# Side-chain swaps in a minibinder against a Streptomyces hotdog domain protein

The target, an A-factor biosynthesis hotdog domain-containing protein from Streptomyces: MQKTVERPLSPQLCHRVRGEDTFPVEWRPLDGRERFGVRAAWPSDHPFFAPLGRGEERCHDPLLVVETLRQSTMALLHAAHGMPLTRHILLSEISLSCDPAGLAVAGEDADIEVRFTELLSRGGELTRMRVEWTVRRAARVVATGGADARFAGPGAYRRLRGGHVEPGVVRPGPDAPRVPAARTGRVRAEDVLLAPGDREDTWELVVDTGHPTLFQRPNDHIPGMLFLEAARQAAAAAVWPRPFVPAELRIAFDRYAEFHGGPCLLRAEPGSTAGSVRVTGHQDGEPLFSCALRSG

The starting binder, 80 residues long: MSNFKVDKQDFYNYLKNLKDKGLSFDAEKFVDHFGVSSMSKEDKLDFLDYFFFLLDKPDFLDLVEVTDEDINRLKKVIFR

This is the structural model for those sequences.
Amino acid sequence: MQKTVERPLSPQLCHRVRGEDTFPVEWRPLDGRERFGVRAAWPSDHPFFAPLGRGEERCHDPLLVVETLRQSTMALLHAAHGMPLTRHILLSEISLSCDPAGLAVAGEDADIEVRFTELLSRGGELTRMRVEWTVRRAARVVATGGADARFAGPGAYRRLRGGHVEPGVVRPGPDAPRVPAARTGRVRAEDVLLAPGDREDTWELVVDTGHPTLFQRPNDHIPGMLFLEAARQAAAAAVWPRPFVPAELRIAFDRYAEFHGGPCLLRAEPGSTAGSVRVTGHQDGEPLFSCALRSG
Amino acid sequence: MSNFKVDKQDFYNYLKNLKDKGLSFDAEKFVDHFGVSSMSKEDKLDFLDYFFFLLDKPDFLDLVEVTDEDINRLKKVIFR
Repeated sequence: MQKTVERPLSPQLCHRVRGEDTFPVEWRPLDGRERFGVRAAWPSDHPFFAPLGRGEERCHDPLLVVETLRQSTMALLHAAHGMPLTRHILLSEISLSCDPAGLAVAGEDADIEVRFTELLSRGGELTRMRVEWTVRRAARVVATGGADARFAGPGAYRRLRGGHVEPGVVRPGPDAPRVPAARTGRVRAEDVLLAPGDREDTWELVVDTGHPTLFQRPNDHIPGMLFLEAARQAAAAAVWPRPFVPAELRIAFDRYAEFHGGPCLLRAEPGSTAGSVRVTGHQDGEPLFSCALRSG
Repeated sequence: MSNFKVDKQDFYNYLKNLKDKGLSFDAEKFVDHFGVSSMSKEDKLDFLDYFFFLLDKPDFLDLVEVTDEDINRLKKVIFR
């Protein structure tokens, strides 16, 4: 068996500014150019990705796991496949299935297998990928998932966006209403992404481009991970006062939300399977995303 | 799985022909010419991404202009 050298990961390769928001630590190739190992360390005291649940059943936030997998995948595209940092990643879908008991806060580092099941190139540049993830702690599988994405250089991205590529700046007013944090599964009021909507189980998205975790970079649109968090908060609010730990999730992104557009509106409804919640988002009548979640 | 093979030369020849004839870009004719309507959603996206990538290449800059309005129309026609 050929021994490989672990290679460190930097915040830059993970598209993060701060080290405390960067969870992959190092990577190694496995077989070929499509399989990689990534070791990740999860903090127990991250201000946004705080543990969920109570007592001995406290677990790392499954969305911390999704963020770790996203960062790992981006870092590998740059480090192993030479994708320039200027390429835009247009995420189409993310899924995760996890065992909350396997995400115990006091557990070992995560060992992530990243397997690119599809890597397409045109004109010598990556254009599309599919990836599958297997997350182990102490050799036990604790999560699996996958994602689909496309890639575009700056010029192609500008065309896809219709020229709307300037960063937006939005700050909620000091008196802007928000759903109580306790109903969303977050602790701090500034982490709540929901304002009450016109009806039960509807909300308006609260966007703060100054949020240090959700908006680490200037952005011309609302990030997909913000939509996932908003969907999780909506699901938690819809089932409150029952606890909600998103053990299974799948989110598909249909359209970017624009800072110059109308409000983004969320709705939660029962999902297609027992115990699941479906959250959808719309802006100006157009679908933004659809997310199915189930608590574990 | 659709493998609709359209390469750089196919796009170049199309745009060159329009330029040589003094014609403007037309989204519906472009979609018809390349059979885009019959592609899967994934292939439509890959097709568009590649076309937009090529429009910035030096050898494409002297061909028929594809304006922002043309691009907006093209996206609407493909995903109608």

The site was rich in arginine. The target presented R122, R128 and R150 on strands, and A156, R159 and L160 on a nearby helix. The starting binder laid its helix 3 across both regions, while its helix 4 reached R159 and L160 and its N-terminal loop touched R122.

All structures and binding outcomes here came from computation, and none was measured. Each design made a single swap in the best design so far.

## 1. Y50H

Y50, in the binder's helix 3, rested against the target's R122. With Y50H, predicted association was disfavored relative to the starting design, so tyrosine stayed.

The variant could not be placed reliably on the target. A six-membered aromatic ring can lie flat along an arginine, and the smaller, more polar histidine ring was probably a poorer partner.

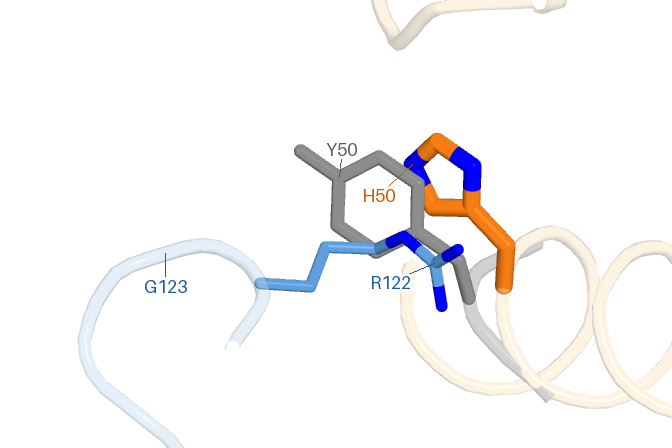
Y50H beside the target's R122 and G123, with the old side chain gray, the new one orange and target residues blue. Each close-up shows one of several predicted models, with close polar atoms joined by dashes; a bond that most other predictions lack is treated as absent in the text.

## 2. L55S

The binder's L55, also in helix 3, lay against the target's R159. L55S left the predicted hold looser than in the starting design and was dropped.

No dependable binding position emerged. Arginine has a greasy stem beneath its charged tip, and serine was presumably too short and polar to cover it as leucine had.

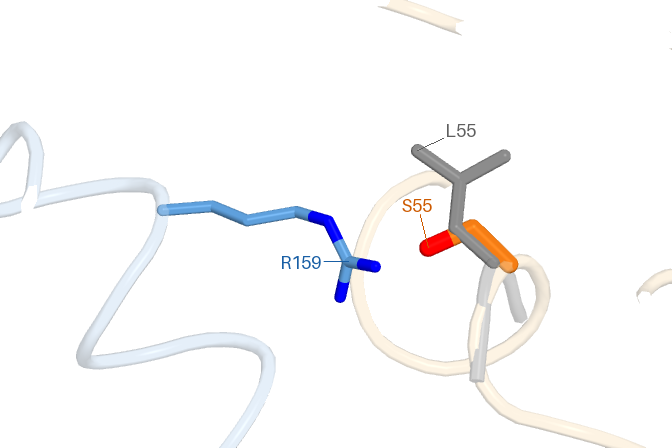
L55S laid onto the earlier design's pose, with the target's R159.

## 3. D46L

D46, in the binder's helix 3, formed a salt bridge with the target's R122. Predicted binding by the D46L variant trailed that of the starting design, and aspartate was kept.

The structure of this complex was uncertain. Leucine cannot pair with a positive charge, so the lost salt bridge was the likeliest cause.

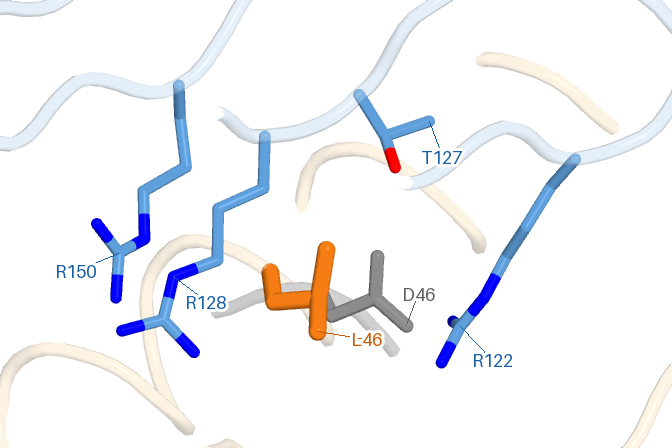
D46L with the target's R122, T127, R128 and R150.

## 4. D46Q

The same binder aspartate, paired with the target's R122, was next swapped for glutamine. With D46Q introduced, the computed verdict was impaired binding relative to the starting design, so D46 stayed.

Again the binder's placement was unresolved. Glutamine can form hydrogen bonds but carries no charge. Together with the leucine result, this suggested that the position needed a negative charge, and that polarity alone was insufficient.

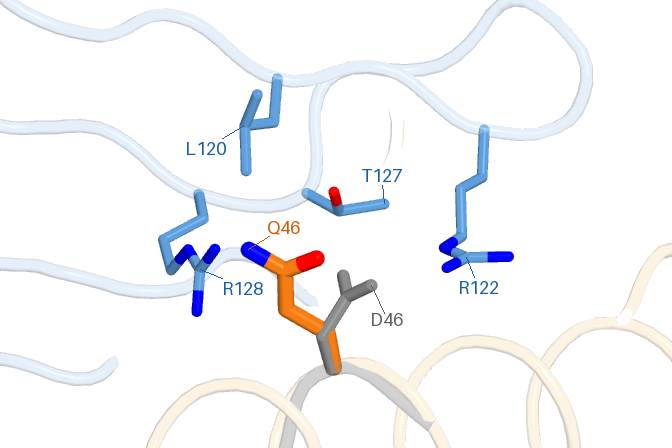
D46Q laid onto the earlier design's pose, with the target's L120, R122, T127 and R128.

## 5. N72E

N72, in the binder's helix 4, only grazed the target's G162. N72E was a predicted improvement on the starting design and was carried forward.

E72 brushed both R159 and G162 without forming a salt bridge, so direct contacts explained little. Charges attract over a distance, though, and an extra acid near an arginine-rich surface may have helped that way.

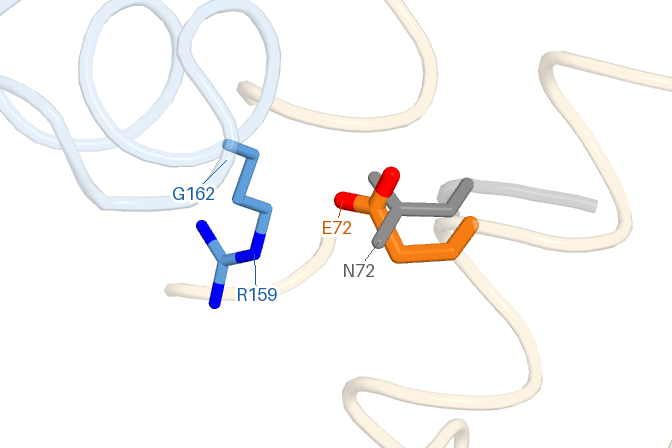
N72E with the target's R159 and G162.

## 6. D56V

D56, in the binder's helix 3, made a salt bridge to the target's R159. As far as predicted binding went, D56V was severely detrimental compared with the best design so far, now the N72E variant, and was discarded.

The modelled complex was too uncertain to interpret. Valine removed the charge facing R159, which probably accounted for much of the loss. Its branched shape also tends to suit helices poorly.

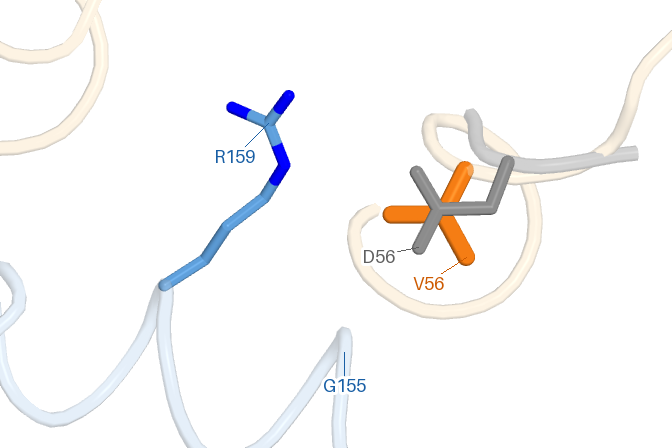
D56V with the target's G155 and R159.

## 7. F52L

F52, in the binder's helix 3, nestled against the target's A156, R159 and L160 and made a backbone hydrogen bond with R159. With F52L, predicted association was on par with the best design so far, and phenylalanine stayed.

L52 touched the same residues without the hydrogen bond, and the binder's L48 reached the target's L160. Meanwhile, the binder's E42 lost contact with R128, and its K75 lost a hydrogen bond to the R159 backbone. A medium-sized hydrophobic side chain apparently served here, with or without a ring.

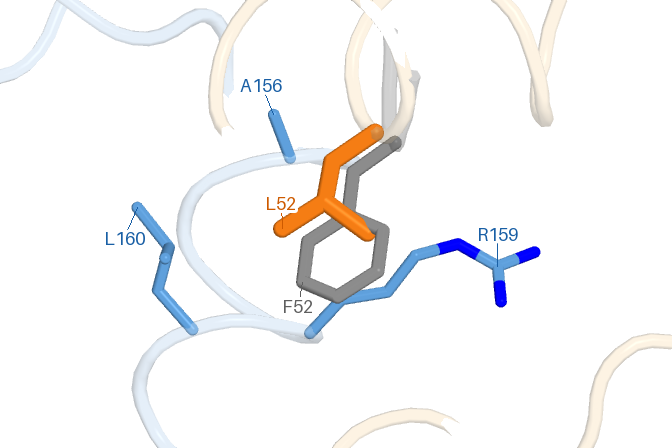
F52L with the target's A156, R159 and L160.

## 8. E72Q

The binder's E72 sat at the edge of the interface, lightly touching the target's R159 and G162. E72Q left the modelled hold looser than in the best design so far, so glutamate remained.

The variant had no well-defined position on the target. Glutamine is nearly the same shape as glutamate but neutral, like the original asparagine. That both amides fared worse than the acid pointed to charge, more than length, as the useful feature.

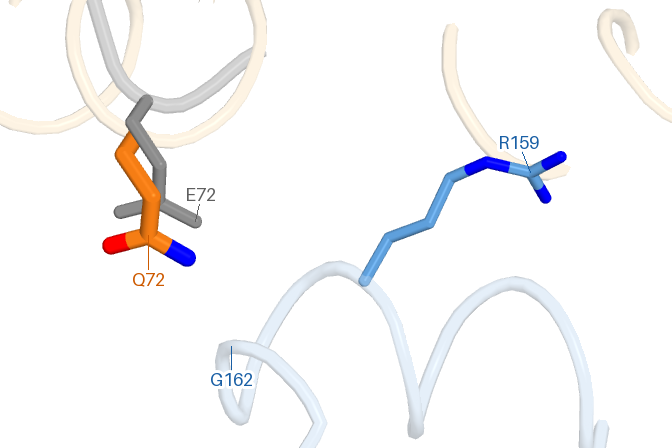
E72Q with the target's R159 and G162.

## 9. E42Q

In the best design so far, E42 of the binder's helix 3 leaned on the target's R128. Predicted binding by the E42Q variant resembled that of its parent, and the swap was not adopted.

Q42 leaned on R128 too. The salt bridges E42 had made in the starting model were already absent from the parent, which may explain why removing this charge mattered so little.

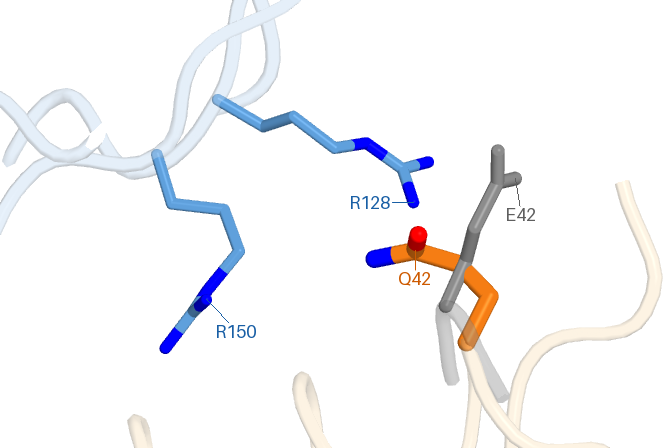
E42Q with the target's R128 and R150.

## 10. F53E

F53, in the binder's helix 3, lay against the target's E125. With F53E introduced, the computed verdict was a large improvement over the best design so far, and the swap was carried forward alongside N72E.

E53 formed a salt bridge with the target's R87 and a hydrogen bond to the backbone of G153, neither of which a phenyl ring could offer. These gains apparently outweighed the repulsion expected from the nearby E125. An acidic neighbor did not rule out an acid when a positive partner was also in reach.

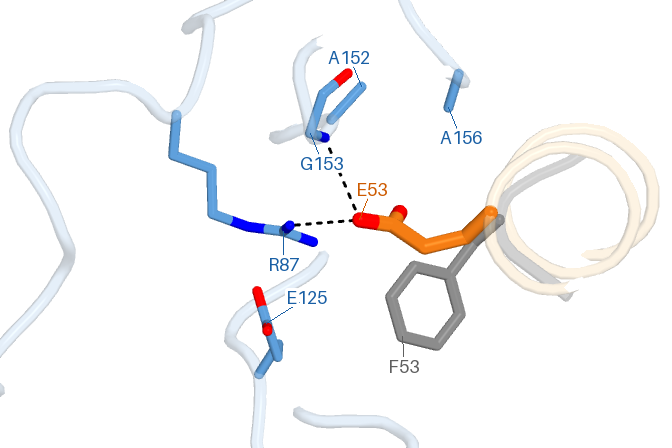
F53E with the target's R87, E125, A152, G153 and A156.

## 11. F52W

The binder's F52 still touched the target's A156, R159 and L160, with its backbone hydrogen bond to R159. F52W was a predicted regression from the best design so far, now N72E+F53E, and was set aside.

W52 kept those contacts. The binder's E53 even gained contact with the target's G153 and hydrogen bonds to the backbones of G155 and A156, so the contacts did not explain the loss. Since leucine had been tolerated, tryptophan may simply have been too bulky.

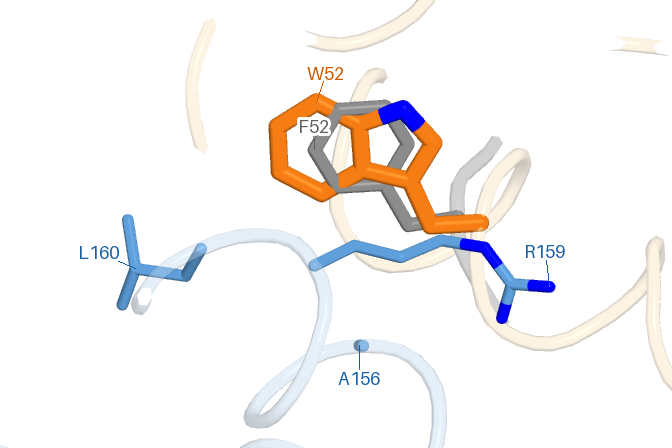
F52W with the target's A156, R159 and L160.

## 12. L55R

The binder's L55, still resting on the target's R159, was swapped for arginine. For predicted binding, L55R was strongly detrimental relative to the best design so far, and leucine stayed.

No trustworthy arrangement of the complex was found. The swap gave up a hydrophobic contact, as serine had, and also put a positive charge beside R159. Repulsion plausibly made the loss so large.

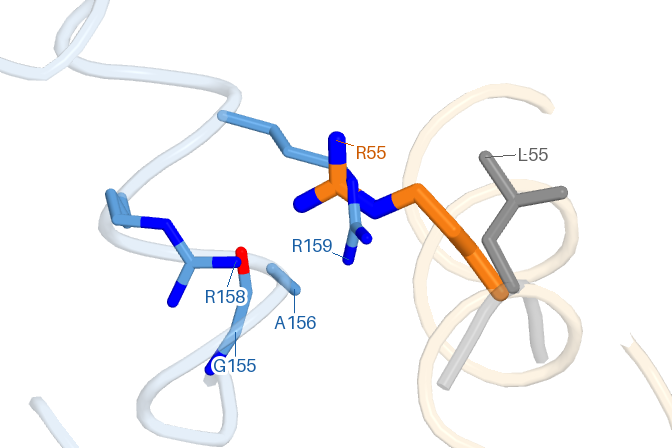
L55R laid onto the earlier design's pose, with the target's G155, A156, R158 and R159.

## 13. D56S

The binder's D56 was still salt-bridged to the target's R159. With D56S, predicted association was heavily disfavored relative to the best design so far, so aspartate was retained.

S56 hydrogen-bonded to R159, and the binder's K75 gained contact with the target's L160, but neither compensated. Polar serine and nonpolar valine had both cost a great deal, which implicated the negative charge they both lacked.

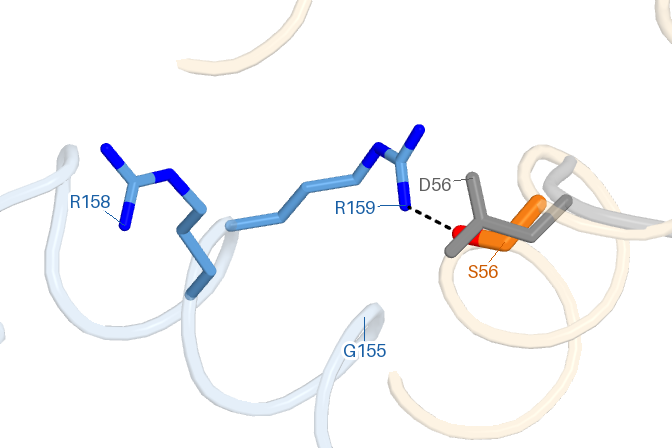
D56S with the target's G155, R158 and R159.

## 14. D49L

D49, in the binder's helix 3, formed a salt bridge with the target's R150. D49L left the predicted hold tighter than in the best design so far, and it joined N72E+F53E.

L49 settled against the target's L160, which the binder's F52 no longer touched. The binder's D46 picked up a salt bridge to R150, and its E42 made a backbone hydrogen bond with that arginine. The likely benefit was a new leucine-to-leucine contact gained while R150 still had an acidic partner.

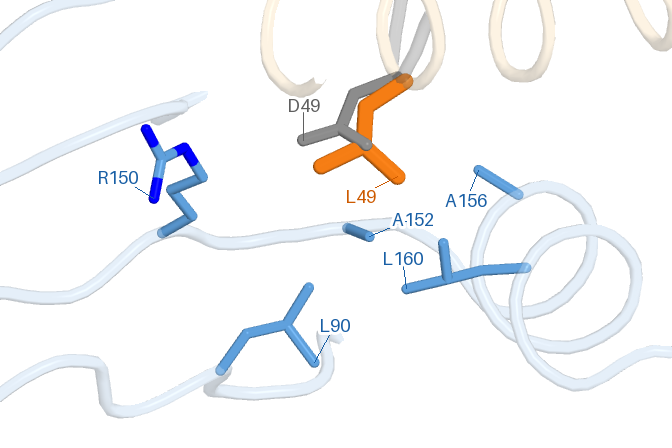
D49L with the target's L90, R150, A152, A156 and L160.

## 15. F4Y

F4, in the binder's N-terminal loop, lay against the target's R122. Computed binding by the F4Y variant resembled that of the best design so far, now N72E+F53E+D49L, and phenylalanine was kept.

Y4 only skimmed R122. The hydroxyl found no evident partner on the target, and the lighter contact seemed to cost little.

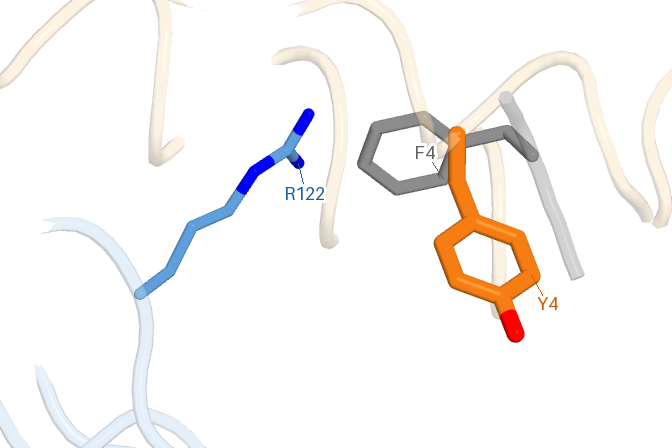
F4Y with the target's R122.

## 16. L55D

The binder's L55, in contact with the target's R159, was this time swapped for aspartate. With L55D introduced, the modelled verdict was impaired binding against the best design so far, so leucine remained.

D55 touched R159 and formed a salt bridge with it, and the binder's D56 gained close contact with the same arginine. Those contacts did not account for the decline. Serine, arginine and aspartate had all fallen short, suggesting that hydrophobic cover was what mattered here. A second acid beside D56 may also have brought repulsion within the binder.

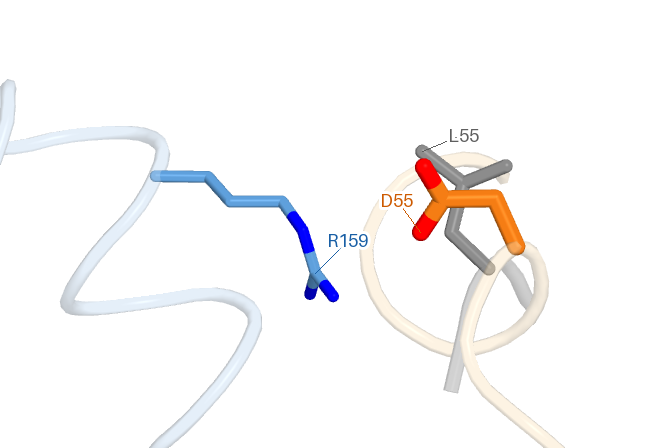
L55D with the target's R159.

## 17. Y50F

The binder's Y50 still lay along the target's R122. Y50F brought essentially no predicted change from the best design so far and was not adopted.

F50 kept the contact with R122. Read alongside the histidine result, this suggested that the six-membered ring did the work and the hydroxyl was dispensable.

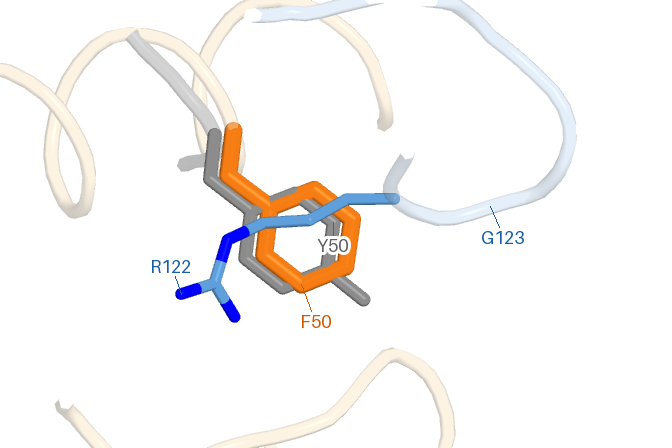
Y50F with the target's R122 and G123.

## The overall best design

The best design carried D49L+F53E+N72E. Its predicted binding was far better than that of the start, and its interface was modelled with confidence.

Its sequence: MSNFKVDKQDFYNYLKNLKDKGLSFDAEKFVDHFGVSSMSKEDKLDFLLYFFELLDKPDFLDLVEVTDEDIERLKKVIFR

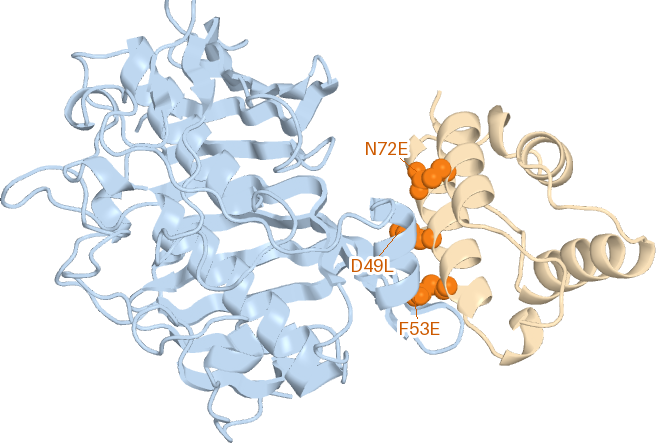
The whole final complex, with the target pale blue, the binder pale orange and the side chains that differ from the start as orange spheres.

## What this target wants from a binder

The predictions favored well-placed acids facing the target's arginines, mostly from the binder's helix 3. In the final model, D56 paired with R159, E53 with R87 and the G153 backbone, and D46 with R128 and R150. Helix 4 also preferred an acid at position 72, despite little direct contact.

Between those acids, the predictions favored hydrophobic side chains on the binder: leucine at 49 against the target's L160, phenylalanine or leucine at 52 against A156 and R159, leucine at 55 along R159, and tyrosine or phenylalanine at 50 against R122. Positions 4 and 42 tolerated conservative swaps. The binder's M1, L45, I71 and K75 also made contacts but were never varied.

The swaps to avoid, by these predictions, were neutral replacements at 46, 72 and especially 56, histidine at 50, tryptophan at 52, and polar or charged residues at 55, above all arginine. Even on this positive surface, an acid was not always preferred: at both 49 and 55, leucine gave better predicted binding than an aspartate that formed a salt bridge.